# Side-chain changes in a minibinder against CbbR

The site on CbbR, a RuBisCO operon transcriptional regulator from an uncultured Gammaproteobacteria bacterium, posed a mixed chemical problem. A strand edge offered backbone hydrogen bonds, leucines and phenylalanines formed a greasy surface beside it, and charged loops lined the rim. A 64-residue minibinder had to accommodate all three.

Target sequence: MINYTLKQLYSFEAVVRLKSFTKASKELYITQPAVYMQIQQLTQNIGAELLSTKGKKVSPTHIGKKFYQTCLTVIAKLEQSKADIEQTLNPDSGHLEISVATTTNSFVSRVLAQFKQKYPDMTFHLEVTNRKLLLEKLTNHSSDLVIMGEPLQICR

Starting binder: DERIVAFTFKSDDGIIIIAYREDEKGENPRLRRAGELFYMLADFLESLGYEKIEEIVYDDDDDD

Here is the predicted structure of the unmutated complex.
């Protein structure tokens, strides 16, 4: 049975990413001693040191690096689940996802900017992605709409 | 039950292809919002002088 908490995971993840107990405490809206306590409790529950005491900077141990990857995966999955639940309860909430081909062409970006000015009430989020993957992003529900553009090339 | 609809638009500036996943029954609110955005964008492209030159429908259940 897992005996550590989400708060402990969030505290550890933040301390490793930000390399600072102080920055982590500010991001998490708790005190620095509370962050220390969360990580000490996590360490005790796991049975191995997660942060190194050998340097002046905060850094993870070998076990800490492995557990950090686990923390990232768990947190991402829970956040995805929360977003999925919110969409189910409030289907009209949230941003529609638009994927645009990765070409560096400003042509499509200009069209989208003009579109957003004309329809400011539409809520959508833009993601640039690989052209090969655009159709797949629709079929796997990663995107709600895909756009690709091909400017007319003038040969000189 | 779901299919992908793609429109190809052409103008002197270039070609734009847009596509979305259509809920054939219209019961999924998110897919309905995506369709509204798709058609609004299509109308906007026409207002900019783009001409729709192709419509394609793909079944997302179809494999090779």
């Amino acid at each position: 049975m897992i005996n550590y908490t989400l708060k402990q995971l969030y505290s550890f993840e933040a301390v490793v990413r930000l390399k600072s107990f102080t920055k982590a405490s500010k991001e998490l809206y708790i005190t620095q001693p509370a962050v220390y306590m969360q990580i000490q409790q996590l360490t005790q529950n796991i049975g191995a040191e997660l942060l190194s005491t050998k340097g002046k900077k905060v850094s993870p141990t070998h076990i800490g690096k492995k557990f950090y990857q686990t923390c990232l995966t768990v947190i991402a999955k829970l956040e995805q689940s929360k977003a999925d639940i919110e969409q189910t309860l409030n289907p009209d909430s949230g941003h529609l996802e638009i994927s645009v081909a990765t070409t560096t062409n400003s042509f499509v970006s200009r069209v989208l900017a003009q579109f957003k000015q004309k329809y400011p009430d539409m809520t959508f989020h833009l993601e640039v992605t690989n052209r090969k993957l655009l159709l797949e992003k629709l079929t796997n529900h990663s995107s709600d709409l895909v756009i690709m553009g091909e400017p007319l090339q003038i040969c000189r | 039950d779901e299919r992908i609809v793609a429109f190809t638009f052409k103008s002197d500036d270039g070609i734009i292809i847009i596509a979305y996943r259509e809920d054939e029954k219209g019961e999924n609110p998110r897919l309905r919002r995506a369709g509204e955005l798709f058609y609004m964008l299509a109308d906007f492209l026409e207002s900019l002088g783009y001409e729709k030159i192709e419509e394609i429908v793909y079944d997302d259940d179809d494999d090779d």

Every structure and outcome here was computed, with no binding measured. Each mutant was made from the template, meaning the best design so far, and compared with it. Residues numbered up to 64 belong to the binder, and higher numbers to the target.

In the starting model, the binder's second strand paired with target Val146, Met148 and Glu150, while its first helix lay across Phe115, Leu145 and their neighbors.

## R30K, R33S, L37V, L45Q

Arg30 formed a salt bridge with target Asp144, Arg33 hydrogen-bonded to the backbone from Pro91 to Gly94, Leu37 sat among Leu96, Ile98, Phe115 and Leu145, and Leu45 grazed Val111. The calculation disfavored this mutant. Lys30 kept the salt bridge, but Ser33 and Gln45 made no lasting contact and Val37 reached only Leu145. Reduced hydrophobic packing was a plausible cause, though no change was tested alone.

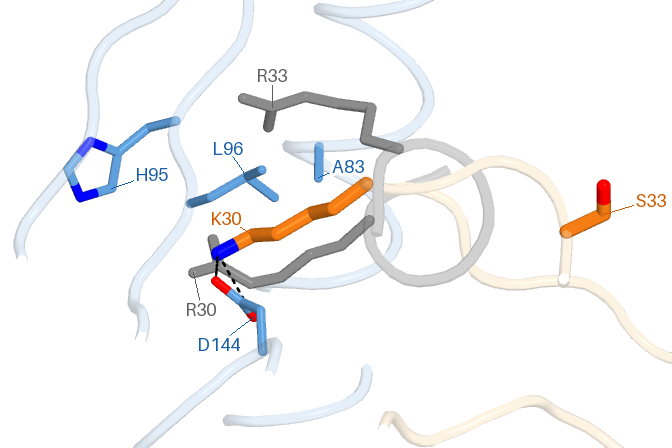
R30K and R33S near target Ala83, His95, Leu96 and Asp144, with the old binder overlaid on the new pose (old side chains gray, new orange, target blue). These views use one predicted model apiece and draw its polar contacts as dashes; the discussion ignores those that don't recur across predictions.

## R21E

Arg21 hydrogen-bonded to the backbone of target Leu138 and rested against His141. Reversing its charge made no real difference to the calculation, and the template stayed. Glu21 hydrogen-bonded to His141, suggesting that this rim position could trade one polar contact for another.

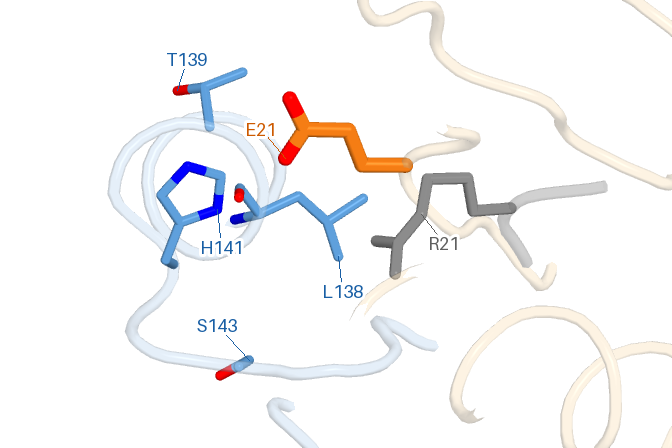
R21E beside target Leu138, Thr139, His141 and Ser143.

## I4L, I17F, F38H, D60K

Ile4 lay against target Leu135 and Leu138, Ile17 paired with Met148, Phe38 touched Leu145, and Asp60 had no steady partner. The combination was disfavored. The binder shifted, and Phe17 reached Pro151 and Ile154, but Leu4 only brushed its leucines. His38 remained against Leu145, where a more polar ring may have been a poorer match.

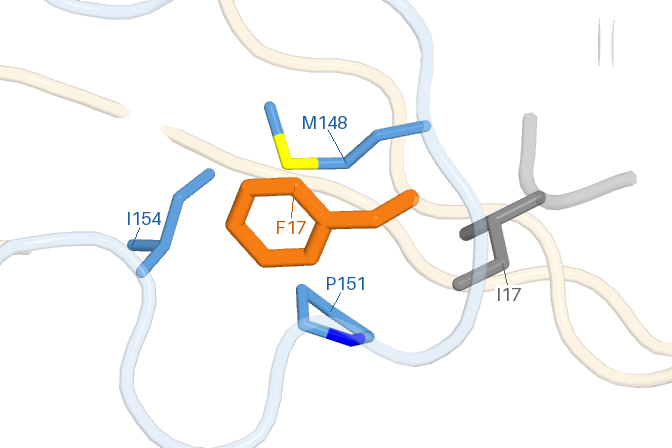
I17F with target Met148, Pro151 and Ile154.

## I17V

Ile17 met target Met148 through both backbone and side chain. The calculation favored valine, and this mutant became the template. Val17 kept the pairing and added Pro151 and Leu152 as the binder shifted. Tyr20 gained contact with Leu145, while Ile15 lost its backbone bond to Glu150. The smaller side chain, still β-branched and suited to a strand, may have let the binder settle differently.

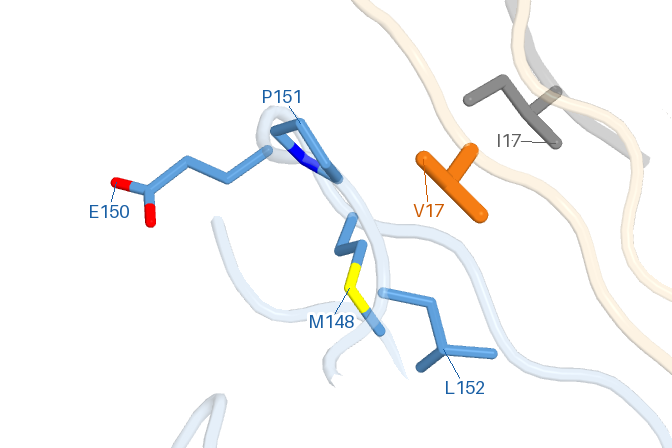
I17V with target Met148, Glu150, Pro151 and Leu152.

## I18M, R30W, A34G, F44W

In the new template, Ile18 rested on target Ile147, Arg30 bonded to Asp144, His95 and Gln87, Ala34 skimmed Leu96, and Phe44 covered Phe107 and Val111. This set was disfavored by the calculation. Met18 still met Ile147, but Trp30 lost the polar bonds and Trp44 kept only Val111. Glycine may also have loosened the helix.

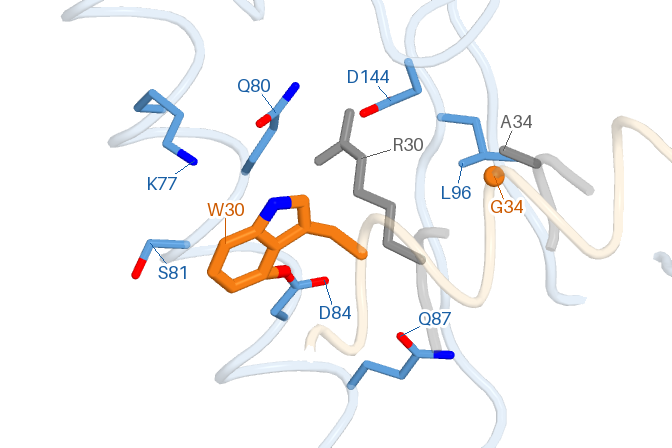
R30W and A34G near target Gln80, Asp84, Gln87, Leu96 and Asp144.

## I18Y, R30Y, L41A, Y58W

Ile18 contacted target Ile147, Arg30 bridged to Asp144, Leu41 touched Phe107, Val111 and Leu145, and Tyr58 lay on Leu152 and Ile154. The calculation preferred the template. Tyr30 hydrogen-bonded to His95 and Asp144, Tyr18 stayed on Ile147, and Trp58 exchanged Leu152 for Leu135. Ala41 reached only Val111, possibly leaving a gap in the hydrophobic center.

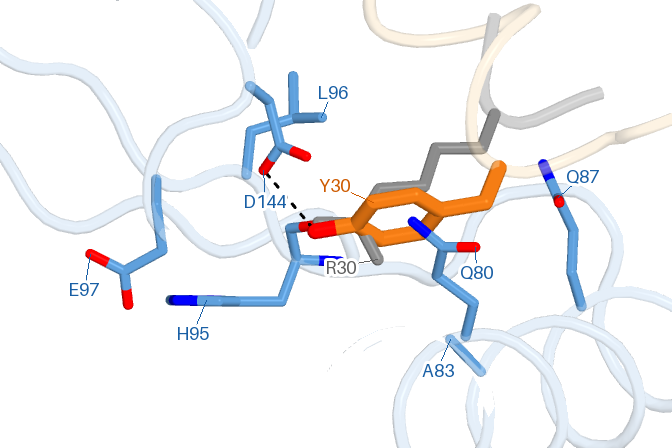
R30Y among target Gln80, Ala83, His95 and Asp144.

## Y20F, L37S, L45F, Y58E

Tyr20 touched target Leu145, Leu37 nestled among Ile98, Leu112, Phe115 and Leu145, Leu45 met Phe107, and Tyr58 met Leu152 and Ile154. The mutant was disfavored. In a shifted pose, Ser37 touched only Leu96 and Glu58 had no stable contact. Losing these nonpolar surfaces probably outweighed Phe45's added contact with Val111.

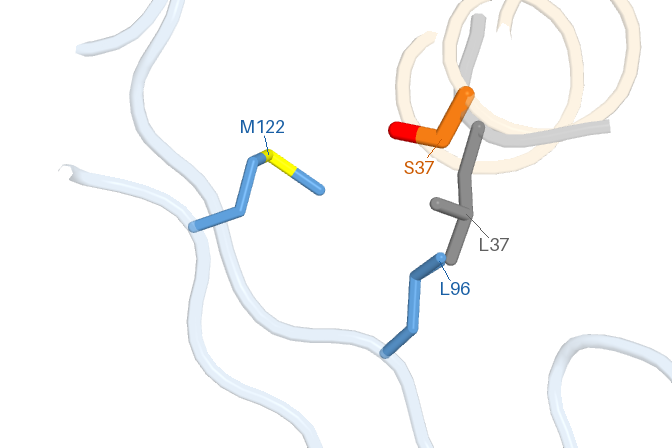
L37S near target Leu96 and Met122, with the old binder overlaid on the new pose.

## I16Y, Y20M, R21V, R33I

Ile16 lay on target Phe107 and Tyr20 on Leu145. Arg21 bonded to Leu138, His141, Ser143 and Asp144, while Arg33 bonded to Pro91 and stretched along Phe115, Tyr119 and Met122. The calculation was indifferent, so the template was kept. The binder moved, Met20 made only light contact, Val21 met Leu138, and Ile33 met Ala83, Asp84 and Gln87. Tyr16's contact with Thr104 and a new salt bridge from Asp13 to Arg110 may have offset the lost arginine bonds.

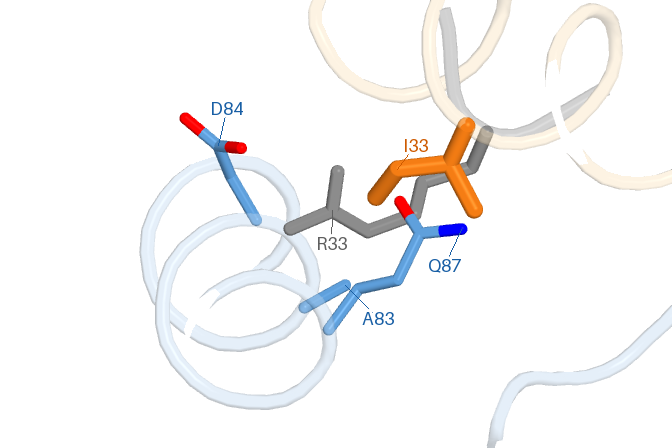
R33I near target Ala83, Asp84 and Gln87, with the old binder overlaid on the new pose.

## N28Y

Asn28, in a binder loop, only brushed target Asp84. Tyrosine was neither favored nor disfavored, and was not carried forward. Its ring lay against Asp84, but covering a carboxylate at the periphery presumably offered little.

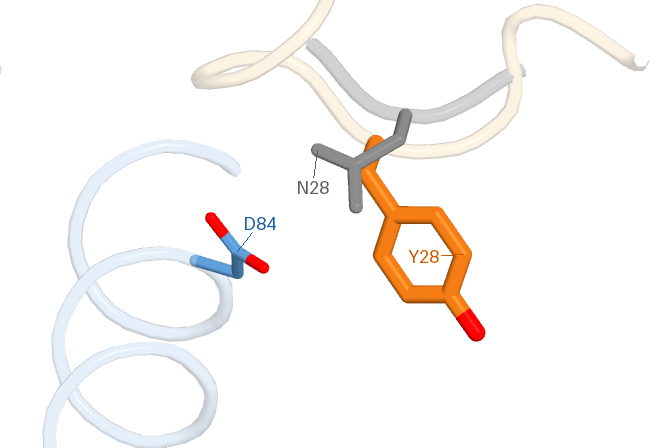
N28Y beside target Asp84.

## A19G

Ala19 paired with target Val146 through its backbone. Removing the methyl group left the calculation essentially unmoved and the template in place. Gly19 made the same bond, consistent with the main chain doing the work here.

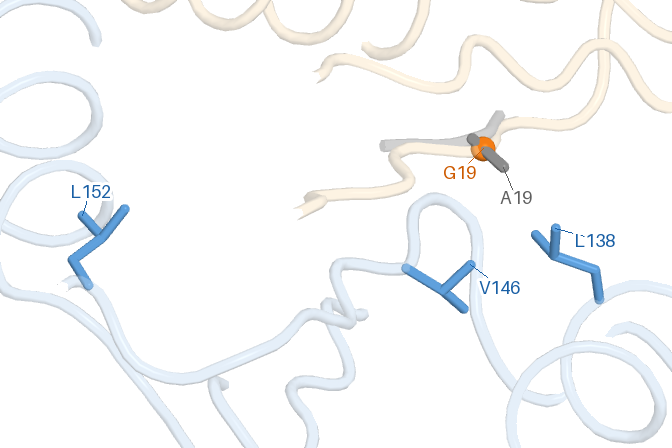
A19G near target Leu138, Val146 and Leu152.

## A19S, R21H, N28D, E36D

Ala19 paired with target Val146, Arg21 bonded around His141 and Asp144, and Asn28 grazed Asp84. Glu36 bridged to Lys118 and hydrogen-bonded to Tyr119. The calculation strongly disfavored this mutant. The pose shifted, and although Ser19 stayed paired, His21 made only glancing contacts and neither aspartate found a partner. Other replacements of Arg21 had been tolerated, so Asp36's shorter reach was a reasonable but unproven suspect.

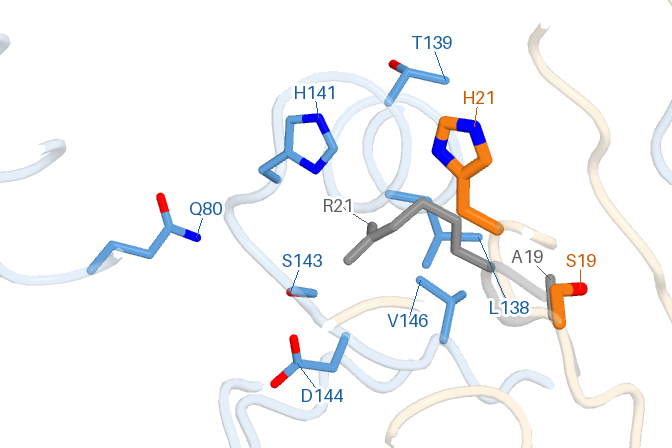
R21H and A19S near target Leu138, Thr139, His141 and Val146.

## R21K, R30P, R33K, L48F

Arg21 and Arg30 both bridged to target Asp144, Arg33 bonded to the Pro91 backbone, and Leu48 skimmed Phe107. Together the changes were disfavored. Lys21 and Pro30 made no bridge to Asp144, Lys33 found Asp92, and Phe48 barely reached Arg110. Losing both links to Asp144 may have contributed, as may proline's constraint on the helix.

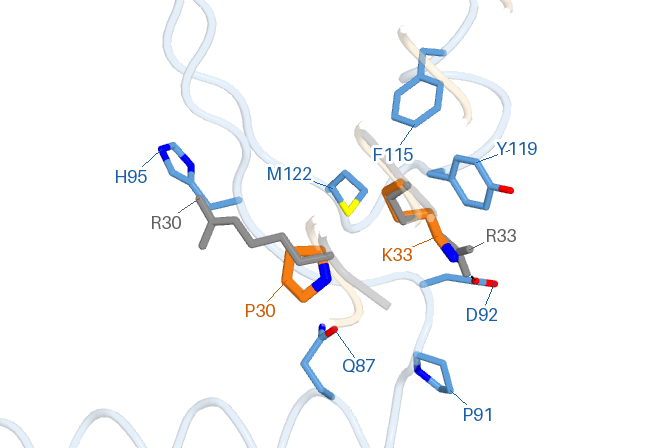
R33K and R30P near target Gln87, Pro91, Asp92, Phe115 and Tyr119.

## I18T

Ile18 pressed against target Ile147 in the middle of the paired strands. Threonine was strongly disfavored by the calculation. Thr18 made a backbone bond to Met148 but lost Ile147, and the shifted binder also lost Tyr20's contact with Leu145. Because threonine is also β-branched, the likely problem was a smaller, polar side chain where nonpolar packing was needed.

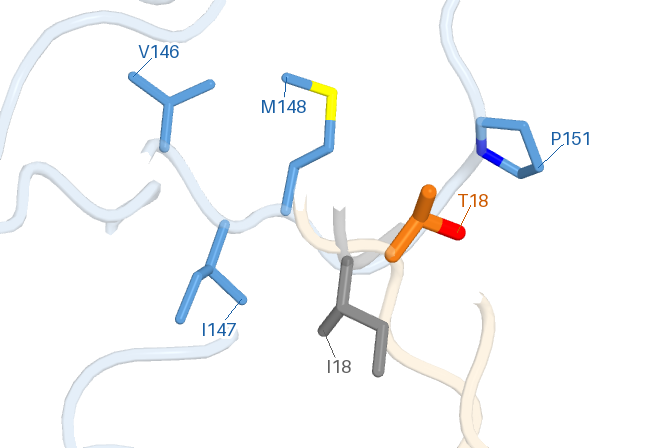
I18T with target Val146, Ile147, Met148 and Pro151.

## A34N

Ala34 lightly touched target Leu96, Asp144 and Leu145. The calculation disfavored asparagine. Asn34 gained a hydrogen bond to Asp144, but Tyr20 lost Leu145 and Arg21 exchanged its bonds to His141 and Ser143 for one to Thr139. The new bond apparently did not repay that rearrangement or the loss of alanine's helix preference.

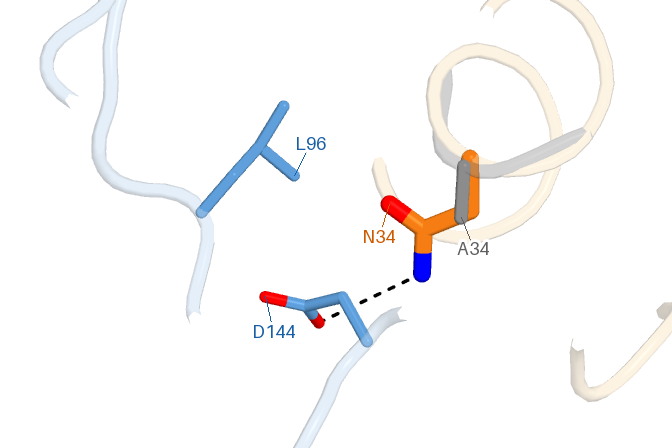
A34N between target Leu96 and Asp144.

## I4F

Ile4 lay against target Leu138 and Thr139. Phenylalanine came out level with the template and was not kept. It touched the same residues, so the larger ring seemed to find no further surface to bury.

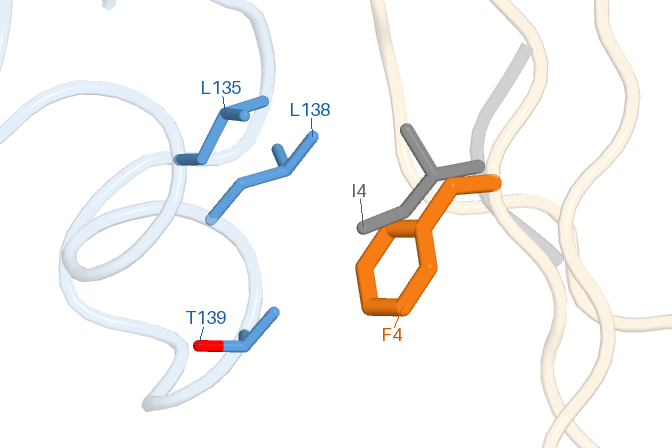
I4F with target Leu135, Leu138 and Thr139.

## R33A, A34S, L37V, M40V

Arg33, Leu37 and Met40 all contacted target Phe115, with Leu37 also reaching Ile98, Leu112 and Leu145, and Met40 reaching Val111 and Gln114. Ala34 grazed Asp144. This mutant was disfavored. The binder moved, leaving Ala33 and Ser34 with faint contacts, Val37 on Leu96 and Met122, and Val40 on Phe115 and Tyr119. The shorter side chains probably filled the hydrophobic surface less well, and valine suits helices poorly.

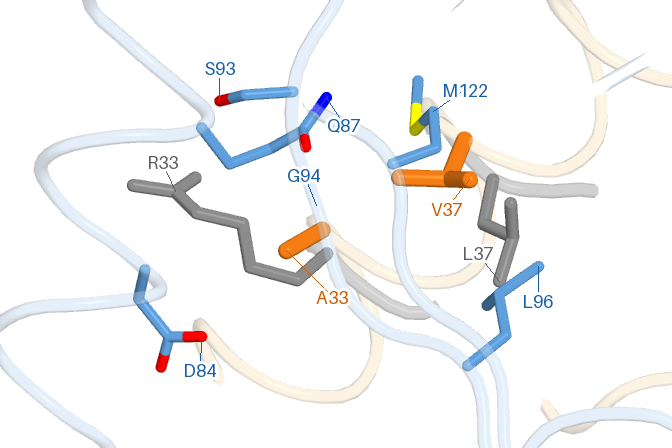
L37V and R33A near target Gln87, Leu96 and Met122, with the old binder overlaid on the new pose.

## I4V, V17I, R30I, F44Y

Ile4 touched target Leu138 and Thr139, Val17 touched Met148, Pro151 and Leu152, Arg30 bridged to Asp144, and Phe44 covered Phe107 and Val111. The calculation showed no preference, and the template stood. Val4 kept only Leu138, Ile17 only Met148, and Ile30 met just Gln87. Tyr44's hydrogen bond to Arg110 and the restored pairing of Ile15 with Glu150 may have compensated. Arg30's salt bridge thus appeared replaceable.

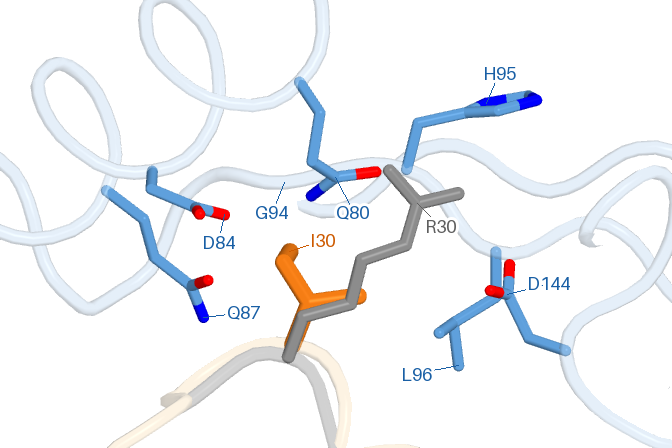
R30I near target Gln87, His95, Leu96 and Asp144.

## V17I, P29I, L48E, D60V

Val17 contacted target Met148, Pro151 and Leu152, Pro29 touched Gln87, Leu48 skimmed Phe107, and Asp60 had no steady partner. This mutant was favored by the calculation and became the template. Ile29 reached Pro91 as well as Gln87, Ile17 kept only Met148, and Ile15 again paired with Glu150. Neither Glu48 nor Val60 made lasting contact. Wider packing at position 29 could have helped, but the contacts did not single out a cause.

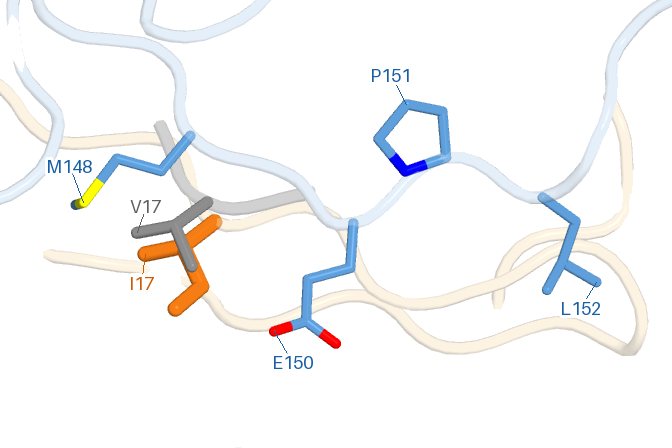
V17I with target Met148, Glu150, Pro151 and Leu152.

## L37F, F38L, M40Y, L41K

Leu37 sat among target Ile98, Leu112, Phe115 and Leu145, and Phe38 on Leu145. Met40 met Val111, Gln114 and Phe115, while Leu41 touched Phe107, Val108, Val111, Leu145 and Ile147. The calculation strongly disfavored the combination. Phe37 widened its contacts and Tyr40 hydrogen-bonded to Lys118, but Leu38 lost Leu145 and Glu36 lost its salt bridge. Lys41 placed a charge among Phe107, Val111 and Ile147, a likely penalty that was not tested alone.

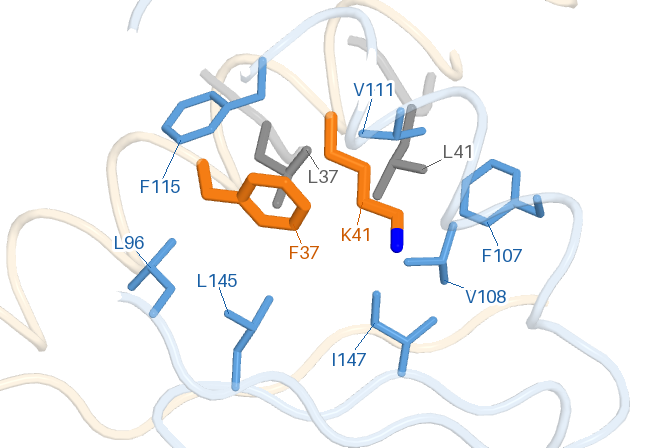
L37F and L41K among target Phe107, Val111, Phe115, Leu145 and Ile147.

## The resulting design

The best design was the V17I, P29I, L48E, D60V mutant, which had a confidently predicted interface and was favored over the start. With isoleucine restored at position 17, it differed from the start only by P29I, L48E and D60V.

Final binder: DERIVAFTFKSDDGIIIIAYREDEKGENIRLRRAGELFYMLADFLESEGYEKIEEIVYDVDDDD

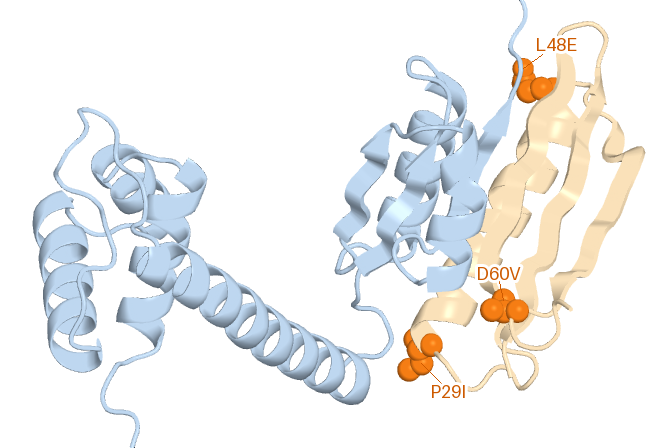
The final complex, with the target pale blue, the binder pale orange and side chains that differ from the start as orange spheres.

## What the target wanted

The predictions favored a binder strand paired through positions 15, 17 and 19 with target Glu150, Met148 and Val146. Valine or isoleucine served at 17, and alanine or glycine at 19. The clearest side-chain preference was for isoleucine at 18, against Ile147.

On the helix, the predictions favored Leu37 and Leu41 in the hydrophobic center, flanked by Phe38, Met40 and Phe44, with alanine at 34 and a glutamate at 36 long enough to reach target Lys118. Apart from Ala34, this evidence came from combined changes. The rim was more forgiving, as arginines 21, 30 and 33 were each replaced in some mutant without a net loss.

The changes to avoid, by these predictions, were threonine at 18, asparagine at 34 and, less certainly, shortened or charged side chains at 37 and 41. An added hydrogen bond or ring did not by itself improve predicted binding.